# Reading a minibinder's interface with a STAS/SEC14 domain protein

The surface our binder covers consists of two mostly helical stretches of a STAS/SEC14 domain-containing protein from Desulfobulbales. It mixes exposed hydrophobic side chains with polar and charged ones. Every structure and binding change here is a computational prediction, not an observation.

Target sequence: MDVRFDIDKEHKIITGVVSGALHRDVLLNMLAQLRIISSNNTGYNLLFDLRQTSLKSSQMHMYQVIDVLSSIVDLKEQLGDKIAHVAPDSEDRVEHALKIGALANIRGLNYEVFTDRDLAWKWLRE

Starting binder, 81 residues: SSFFDELKESERELEETLSDEEKELFKEFKEFFFGDDPEEGYKDFFGDDPDNYSEEEQAYLLEILRENASLFIKMKLKERQ

Backbone model:
Amino acid sequence: MDVRFDIDKEHKIITGVVSGALHRDVLLNMLAQLRIISSNNTGYNLLFDLRQTSLKSSQMHMYQVIDVLSSIVDLKEQLGDKIAHVAPDSEDRVEHALKIGALANIRGLNYEVFTDRDLAWKWLRE
Amino acid sequence: SSFFDELKESERELEETLSDEEKELFKEFKEFFFGDDPEEGYKDFFGDDPDNYSEEEQAYLLEILRENASLFIKMKLKERQ
């Protein structure tokens, strides 16, 4: 499905809104767009809004998420200090998101998981 | 499957190099990422049929396990300081 980016120049936040089924091609498309956008808007914090996504384990595995996180680390010099992950508000999706957050944190990324986009936005502005 | 047998052997080998505190953290890592049903958690992490990957890909997946476990342990030890 789709990834859409919005750029808030006032607060220096890049928001990626993802919709549809999560799979490898969606993540690769997101990374390609993020690389370009973050090169043109350096030092911006990130918000990934995943509330409109579905996840089936057969379509995406955690080692593939590790590859995505490694690519984000490669962009670290053109990103801000904070990355917010807004997950769908269900137990399985929050648990999955917390695993992603832990994998990001062990790589030195300041990555936080939320289910409330307004709280994520507030955190990114602190 | 031979990959999961190699994975379990790799876990035992790593654990043998760890202090008692690090062994506890390694157990926390495994519980957090693989859960109470290790077979399902391993499949979620590595895929349903990792034996069908090339030998190079299988070695990469085993390396990923060791690297992420080590990073997790390192981070947790720093948090305790």
């Amino acid at each position: 499905m789709d990834v859409r980016f919005d750029i808030d120049k006032e607060h220096k936040i890049i928001t990626g809104v993802v919709s549809g089924a999560l799979h490898r091609d969606v993540l690769l498309n997101m990374l390609a767009q993020l690389r370009i956008i973050s090169s043109n808007n350096t030092g911006y914090n990130l918000l990934f809004d995943l509330r409109q996504t579905s996840l089936k384990s057969s379509q995406m595995h955690m080692y593939q998420v590790i590859d995505v996180l490694s690519s984000i680390v490669d962009l670290k010099e053109q990103l801000g200090d904070k990355i917010a992950h807004v997950a769908p508000d269900s137990e399985d999706r929050v648990e999955h998101a917390l695993k992603i957050g832990a994998l990001a944190n062990i790589r030195g990324l300041n990555y936080e998981v939320f289910t409330d986009r307004d709280l994520a936005w507030k955190w990114l502005r602190e | 499957s031979s990959f999961f047998d190699e994975l379990k052997e790799s876990e035992r080998e790593l654990e043998e190099t760890l202090s008692d505190e690090e062994k506890e953290l390694f157990k926390e890592f495994k519980e957090f990422f693989f859960g109470d049903d290790p077979e399902e958690g391993y499949k979620d992490f590595f895929g349903d049929d990792p034996d069908n990957y090339s030998e190079e890909e299988q070695a990469y997946l085993l390396e990923i396990l060791r690297e992420n476990a080590s990073l997790f342990i390192k981070m947790k030890l720093k948090e305790r300081q």

In the starting model, binder helix 2 sets F32 and F33 around target K99, while helix 3 brings D44 and F45 to the backbone of target M62 and Y63. Helix 4 reaches from target Y63 across to I106 and R107.

All mutations are in the binder. Each mutant is built on, and compared with, the best design so far, called the reference.

## 1. I64L/M75Y

In which direction does I64L/M75Y move binding?

Prediction: Upward; binding improves. In helix 4, I64 only grazes target Y63 and I66, whereas leucine, which branches farther from the backbone, settles against both. Y75 keeps methionine's contacts with target N105 and I106, and binder N68 slips off I106. Closer packing at 64 may help, but neither mutation is tested alone. Both enter the reference.

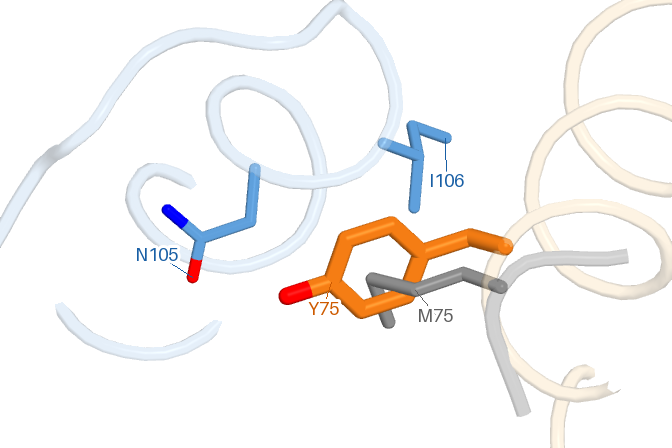
M75Y beside target N105 and I106, with the old side chain gray, the new one orange and target residues blue. The close-ups each come from a single predicted structure, whose polar contacts are dashed; the discussion ignores those that don't recur across predictions.

## 2. D44A/Y60E

Does D44A/Y60E outperform the reference at binding?

Prediction: No, they perform alike. A44 loses the backbone hydrogen bond to target M62, and E60 loses tyrosine's hydrogen bond to target D67. These bonds appear dispensable here, and the reference stands.

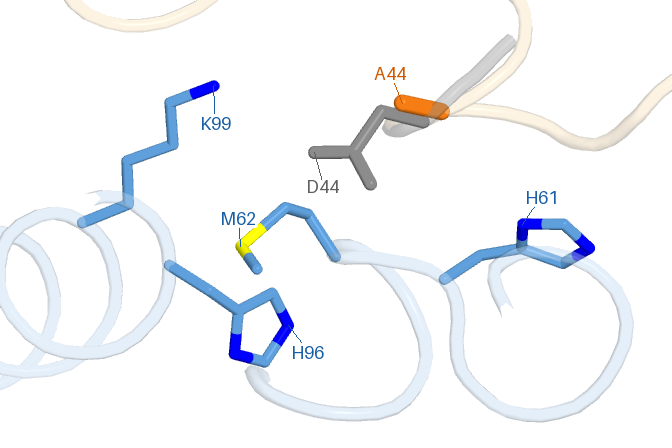
D44A near target H61, M62, H96 and K99.

## 3. D44T/L71M

Is D44T/L71M likely to gain or lose affinity?

Prediction: Likely neither; affinity probably holds. T44 keeps the bond to target M62 and adds a backbone hydrogen bond to H61. In helix 4, M71 reaches target R107 as well as I106. The added contacts bring no evident advantage, and neither mutation is kept.

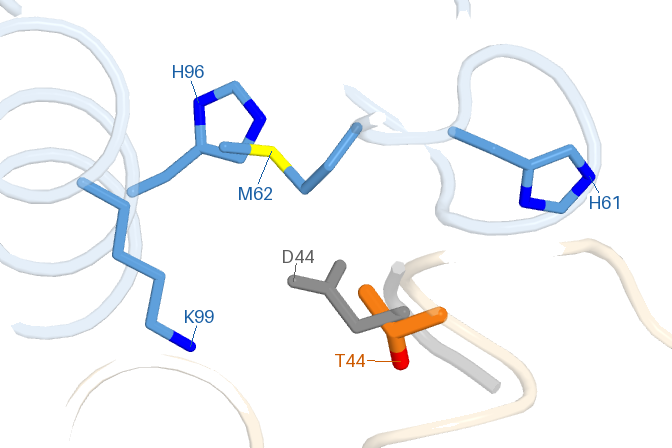
D44T near target H61, M62, H96 and K99.

## 4. F32R/N68M

Is binding enhanced by F32R/N68M?

Prediction: No, it is greatly diminished. In the reference, F32 lies against target L98, K99 and A102, and N68 hydrogen-bonds to target R107. The mutant cannot be placed reliably, so its contacts are unknown. Plausibly, arginine suits a greasy patch beside a lysine poorly, and methionine cannot replace asparagine's polar amide.

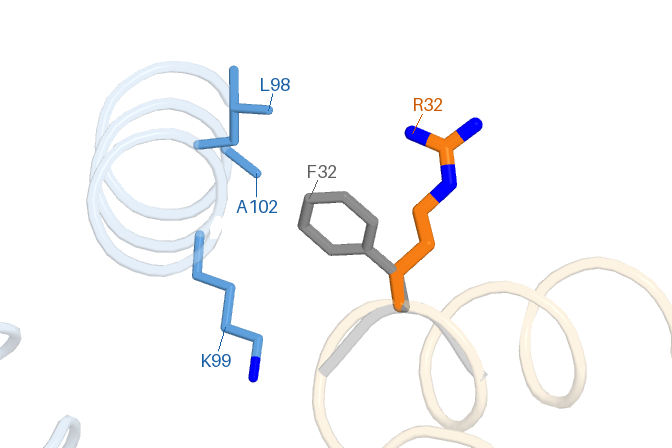
F32R, laid onto the earlier design's pose, beside target L98, K99 and A102.

## 5. D48T/L61V

Weaker or stronger: the binder with D48T/L61V?

Prediction: Weaker. Binder L61 rests on target Y63, which the shorter valine scarcely reaches. Loop residue 48 still brushes target H61 but leaves S58, and binder D44 loses its bond to target M62. Thinner cover over Y63 is a reasonable suspect.

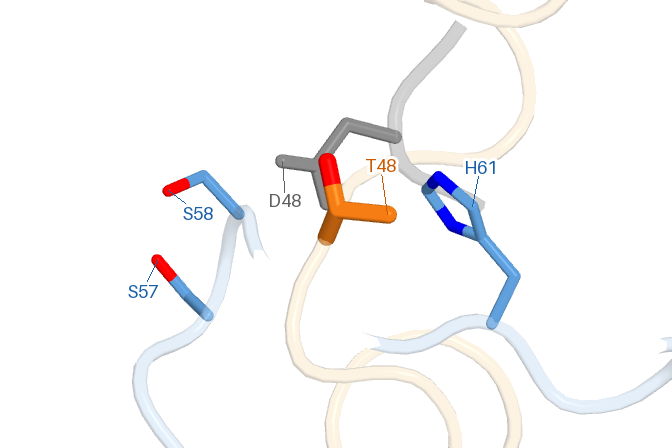
D48T near target S57, S58 and H61.

## 6. K43G/F46W

With K43G/F46W in the binder, is the complex more or less stable?

Prediction: Less stable. In helix 3, W46 trades a faint contact with target Y63 for packing against M62, while position 43 stays peripheral. Despite new contacts elsewhere, binder D44 and F45 lose their backbone bonds to the target, and F45 leaves target I66. The bulkier ring or the flexible glycine may unseat this helix.

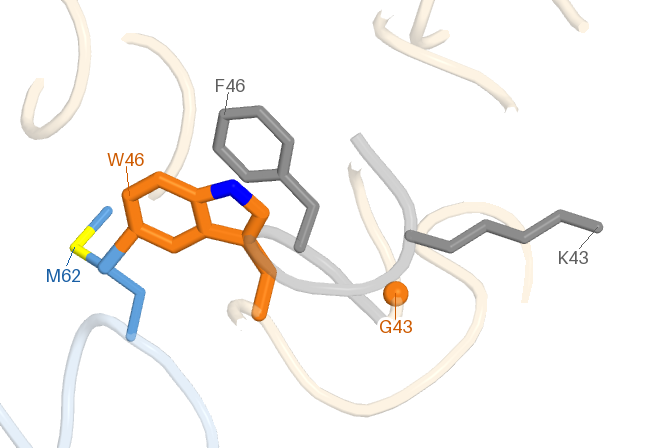
F46W and K43G with target M62, the old binder laid onto the new pose.

## 7. D44E/N68T

Which way does binding go with D44E/N68T?

Prediction: Upward; binding improves. Glutamate, one carbon longer than aspartate, keeps the backbone bond to target M62 and also forms a salt bridge with K99. T68 preserves the hydrogen bond to target R107. The charge pair is a tempting explanation, although threonine may contribute. Both mutations join the reference.

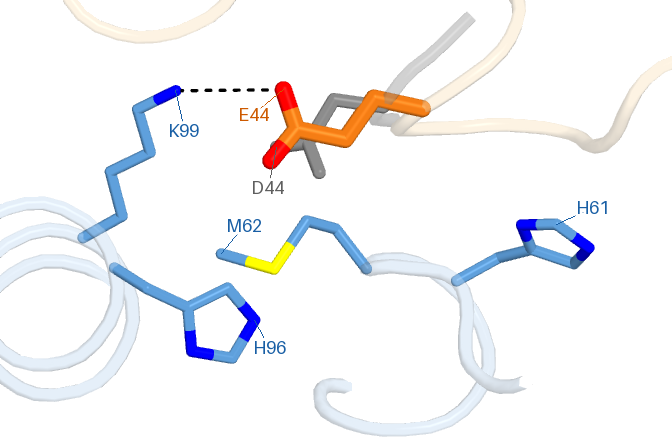
D44E near target H61, M62, H96 and K99.

## 8. F32L/Y75M

Does F32L/Y75M bind better than the reference?

Prediction: No, it underperforms. L32 only skims target K99 and A102, where phenylalanine sits snugly. M75 meets target N105 and I106 just as tyrosine does. The visible loss is at 32, but removing either ring could matter.

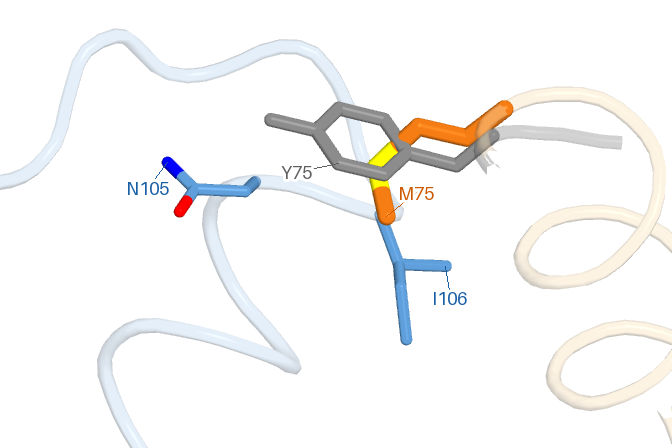
Y75M beside target N105 and I106.

## 9. E44Q/F72L

Should we expect E44Q/F72L to gain or lose affinity?

Prediction: It is likely to lose a great deal. Neutral Q44 gives up the salt bridge to target K99 and the bond to M62, making a backbone hydrogen bond to H61 instead. In helix 4, L72 still meets target I106, so the contacts do not reveal any cost of the smaller side chain.

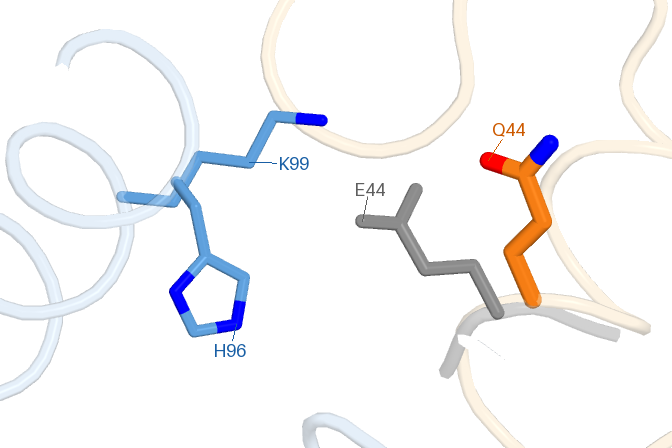
E44Q near target H96 and K99.

## 10. F33M/E67Y

Does F33M/E67Y enhance binding?

Prediction: No, it sharply diminishes it. M33 touches target L103 and makes a backbone hydrogen bond to K99, but lacks phenylalanine's packing along that lysine. Position 67 stays at the fringe of target R107, while binder F72 parts from target I106. A flat ring at 33 probably covers the lysine's hydrocarbon stem better.

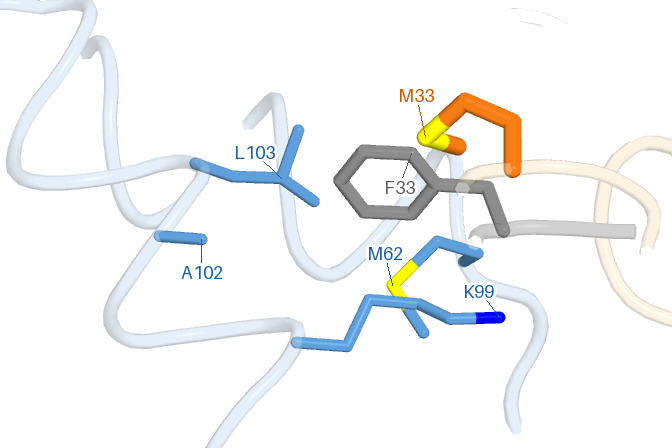
F33M among target M62, K99, A102 and L103.

## 11. E57F/F72W

Is binding weaker or stronger with E57F/F72W?

Prediction: Stronger. In helix 4, E57 has no lasting contact with the target, whereas phenylalanine lies against target Y63. W72 only brushes target A102 and I106, a looser contact with I106 than F72 makes. Burying more of Y63 may explain the gain, though tryptophan could help in ways the contacts miss. Both are carried forward.

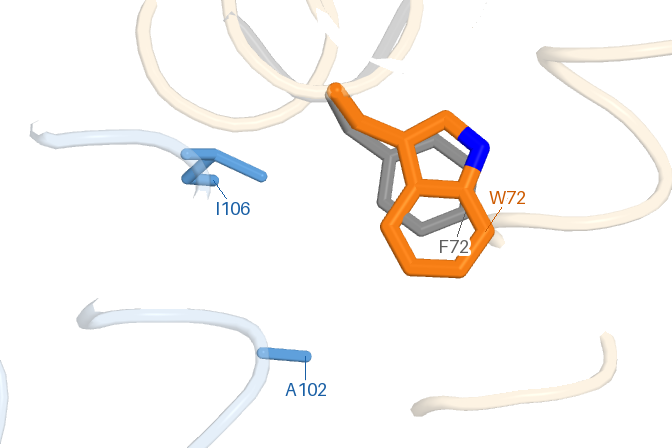
F72W beside target A102 and I106.

## 12. F45L/Y75N

Does F45L/Y75N make the complex more or less stable?

Prediction: Much less stable. L45 holds on to target M62 and the Y63 backbone but falls short of I66. N75 keeps target I106 and loses N105, and binder F32 leaves target L98. Shrinking both aromatic side chains probably leaves the interface underfilled.

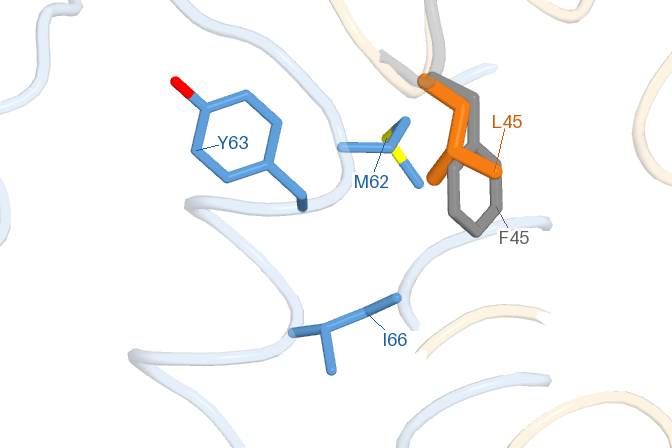
F45L beside target M62, Y63 and I66.

## 13. K43A/E44Q

In which direction, if any, does K43A/E44Q shift binding?

Prediction: In neither direction. Position 43 still grazes target H61. Q44 retains the backbone bond to target M62 and replaces the salt bridge with a hydrogen bond to K99. The charge thus seems optional here, which casts suspicion on F72L in mutant 9, although Q44 sits differently there. The reference is unchanged.

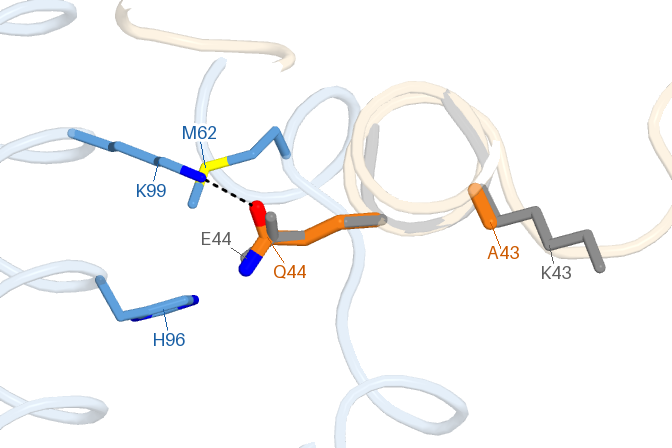
E44Q and K43A with target M62, H96 and K99.

## 14. F33W/L64M

Does F33W/L64M outperform the reference?

Prediction: No, it binds less well. W33 still covers target K99 and L103 but loses the backbone hydrogen bond to K99, while M64 keeps target Y63 and I66. Binder F32 comes off target L98 and A102, and binder E44 loses its salt bridge. The larger ring may be crowding its neighbors.

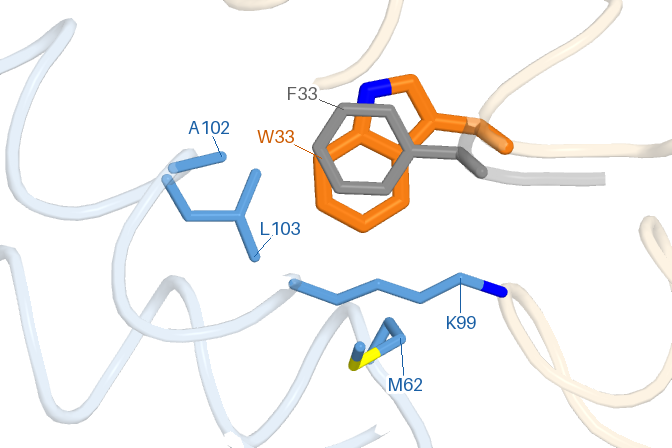
F33W among target M62, K99, A102 and L103.

## 15. F33Y/F45V

Is affinity likely to rise or fall with F33Y/F45V?

Prediction: It is likely to fall steeply. Y33 stays against target K99 and L103 and hydrogen-bonds to their backbone. V45 bonds to the backbone of target M62 and Y63 but misses I66. Binder E44 loses its links to target M62 and K99, and binder F32 leaves target L98. The new hydrogen bonds apparently cannot offset these losses.

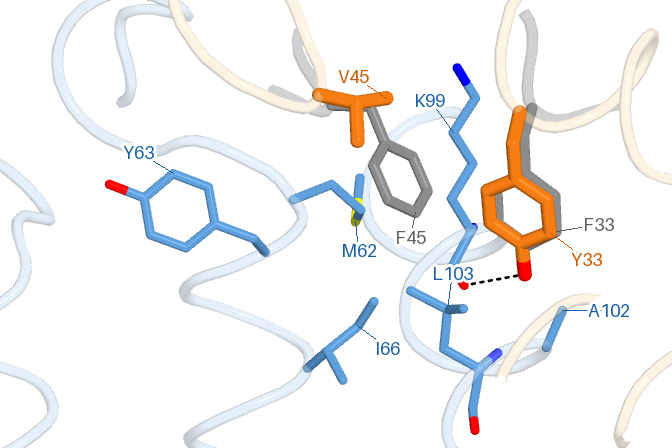
F45V and F33Y with target M62, Y63, I66, K99, A102 and L103.

## 16. F33Y/F57Y

Is binding enhanced by F33Y/F57Y?

Prediction: No, it is essentially unaltered. Y33 again bonds to the backbone of target K99 and L103, and Y57 stays on target Y63, though binder F32 loses target A102. Both hydroxyls seem tolerated, pointing to F45V as the likelier problem in mutant 15. Neither tyrosine is kept.

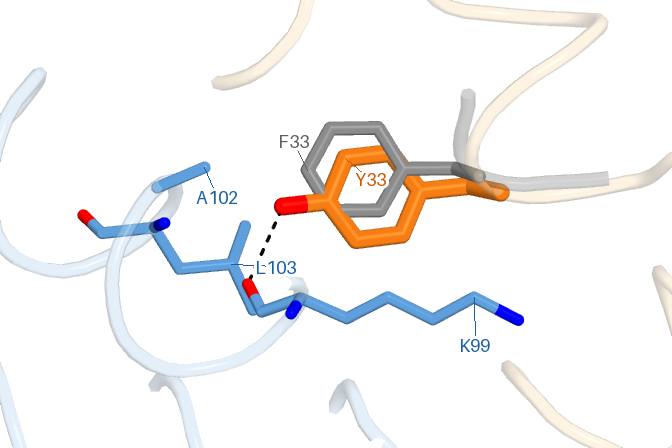
F33Y beside target K99, A102 and L103.

## 17. E44Q/F45V

Weaker or stronger: the binder carrying E44Q/F45V?

Prediction: Weaker. Both residues keep backbone bonds to the target, but Q44 loses the salt bridge to target K99 and V45 again misses target I66. Binder F32 and F33 also shift partners. Since E44Q is tolerated in mutant 13, the missing ring at 45 is the more probable cause.

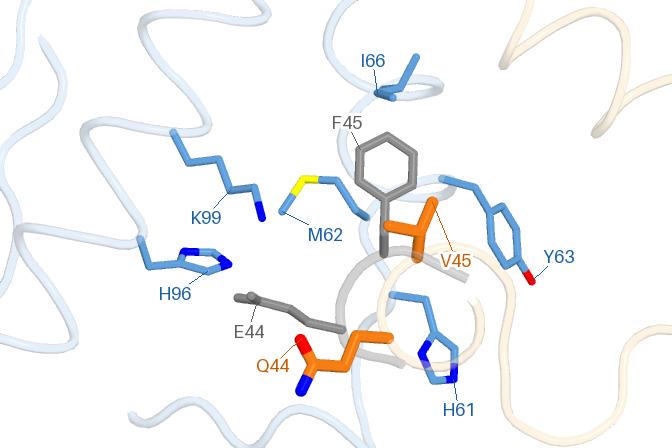
F45V and E44Q with target H61, M62, Y63, I66, H96 and K99.

## 18. E44S/F57M

If E44S/F57M goes into the binder, is the complex more or less stable?

Prediction: About equally stable. S44 forgoes the salt bridge but makes backbone hydrogen bonds with target H61 and M62, and binder F33 loses its hydrogen bond to target K99. M57 still covers target Y63, suggesting that a nonaromatic hydrophobic side chain can serve there. The reference stays.

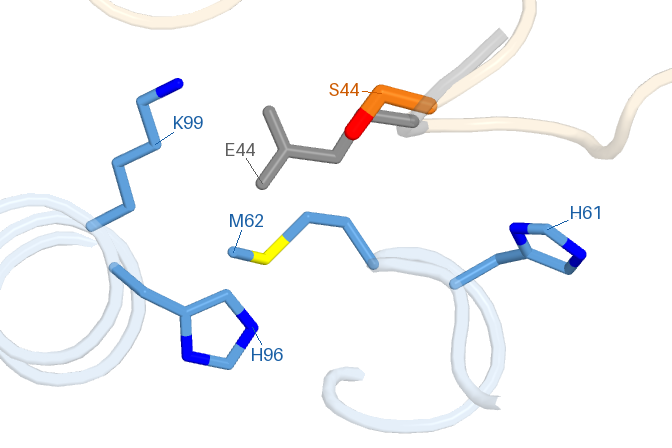
E44S near target H61, M62, H96 and K99.

## 19. D48N/L64F

Which way does D48N/L64F move binding?

Prediction: Downward; binding deteriorates severely. N48 loses a faint contact with target S58. F64 meets target Y63 and I66 as leucine does, but binder F45 leaves I66, and binder E44 and Y60 lose their bonds to target M62 and D67, respectively. The ring at 64 may take up room that F45 needs.

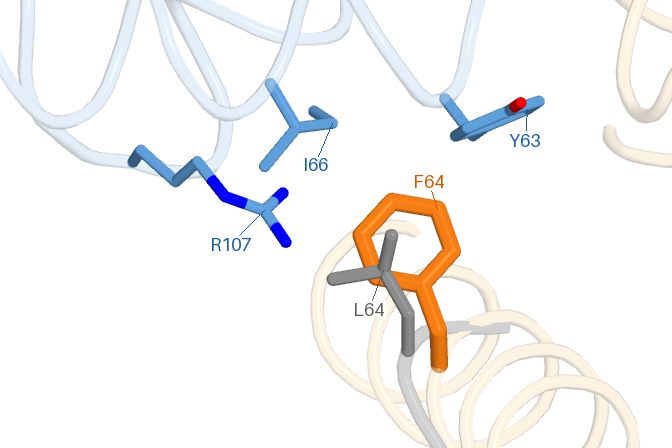
L64F beside target Y63, I66 and R107.

## What this target wants

The best design is mutant 11, which carries D44E/E57F/I64L/N68T/F72W/M75Y and is predicted to bind far better than the start. Its interface is modelled with confidence.

Final sequence: SSFFDELKESERELEETLSDEEKELFKEFKEFFFGDDPEEGYKEFFGDDPDNYSEEFQAYLLELLRETASLWIKYKLKERQ

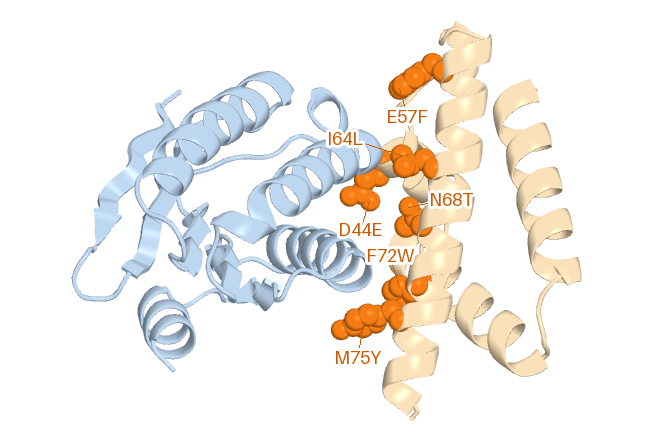
The final complex, with the target pale blue, the binder pale orange and side chains that differ from the start as orange spheres.

Because the mutations come in pairs, preferences at single positions remain inferences. The predictions favor phenylalanine at binder 32 and phenylalanine or tyrosine at 33, together covering target L98, K99, A102 and L103. They also favor phenylalanine at 45, spanning target M62 and I66, with the backbone of binder 44 and 45 bonded to that of target M62 and Y63. Glutamate at 44 adds a salt bridge to target K99, but several other side chains are tolerated.

Along helix 4, the predictions favor hydrophobic cover for target Y63: phenylalanine or methionine at 57, and leucines at 61 and 64. Farther along, the favored design offers a small polar side chain at 68 to target R107 and sets binder L71 and Y75 against target I106, with binder W72 nearby.

They disfavor replacing the rings at binder 32, 33 or 45 with the nonaromatic side chains tried, and adding bulk such as tryptophan at 33 or 46 or phenylalanine at 64. Overall, they favor well-fitted hydrophobic packing over extra hydrogen bonds.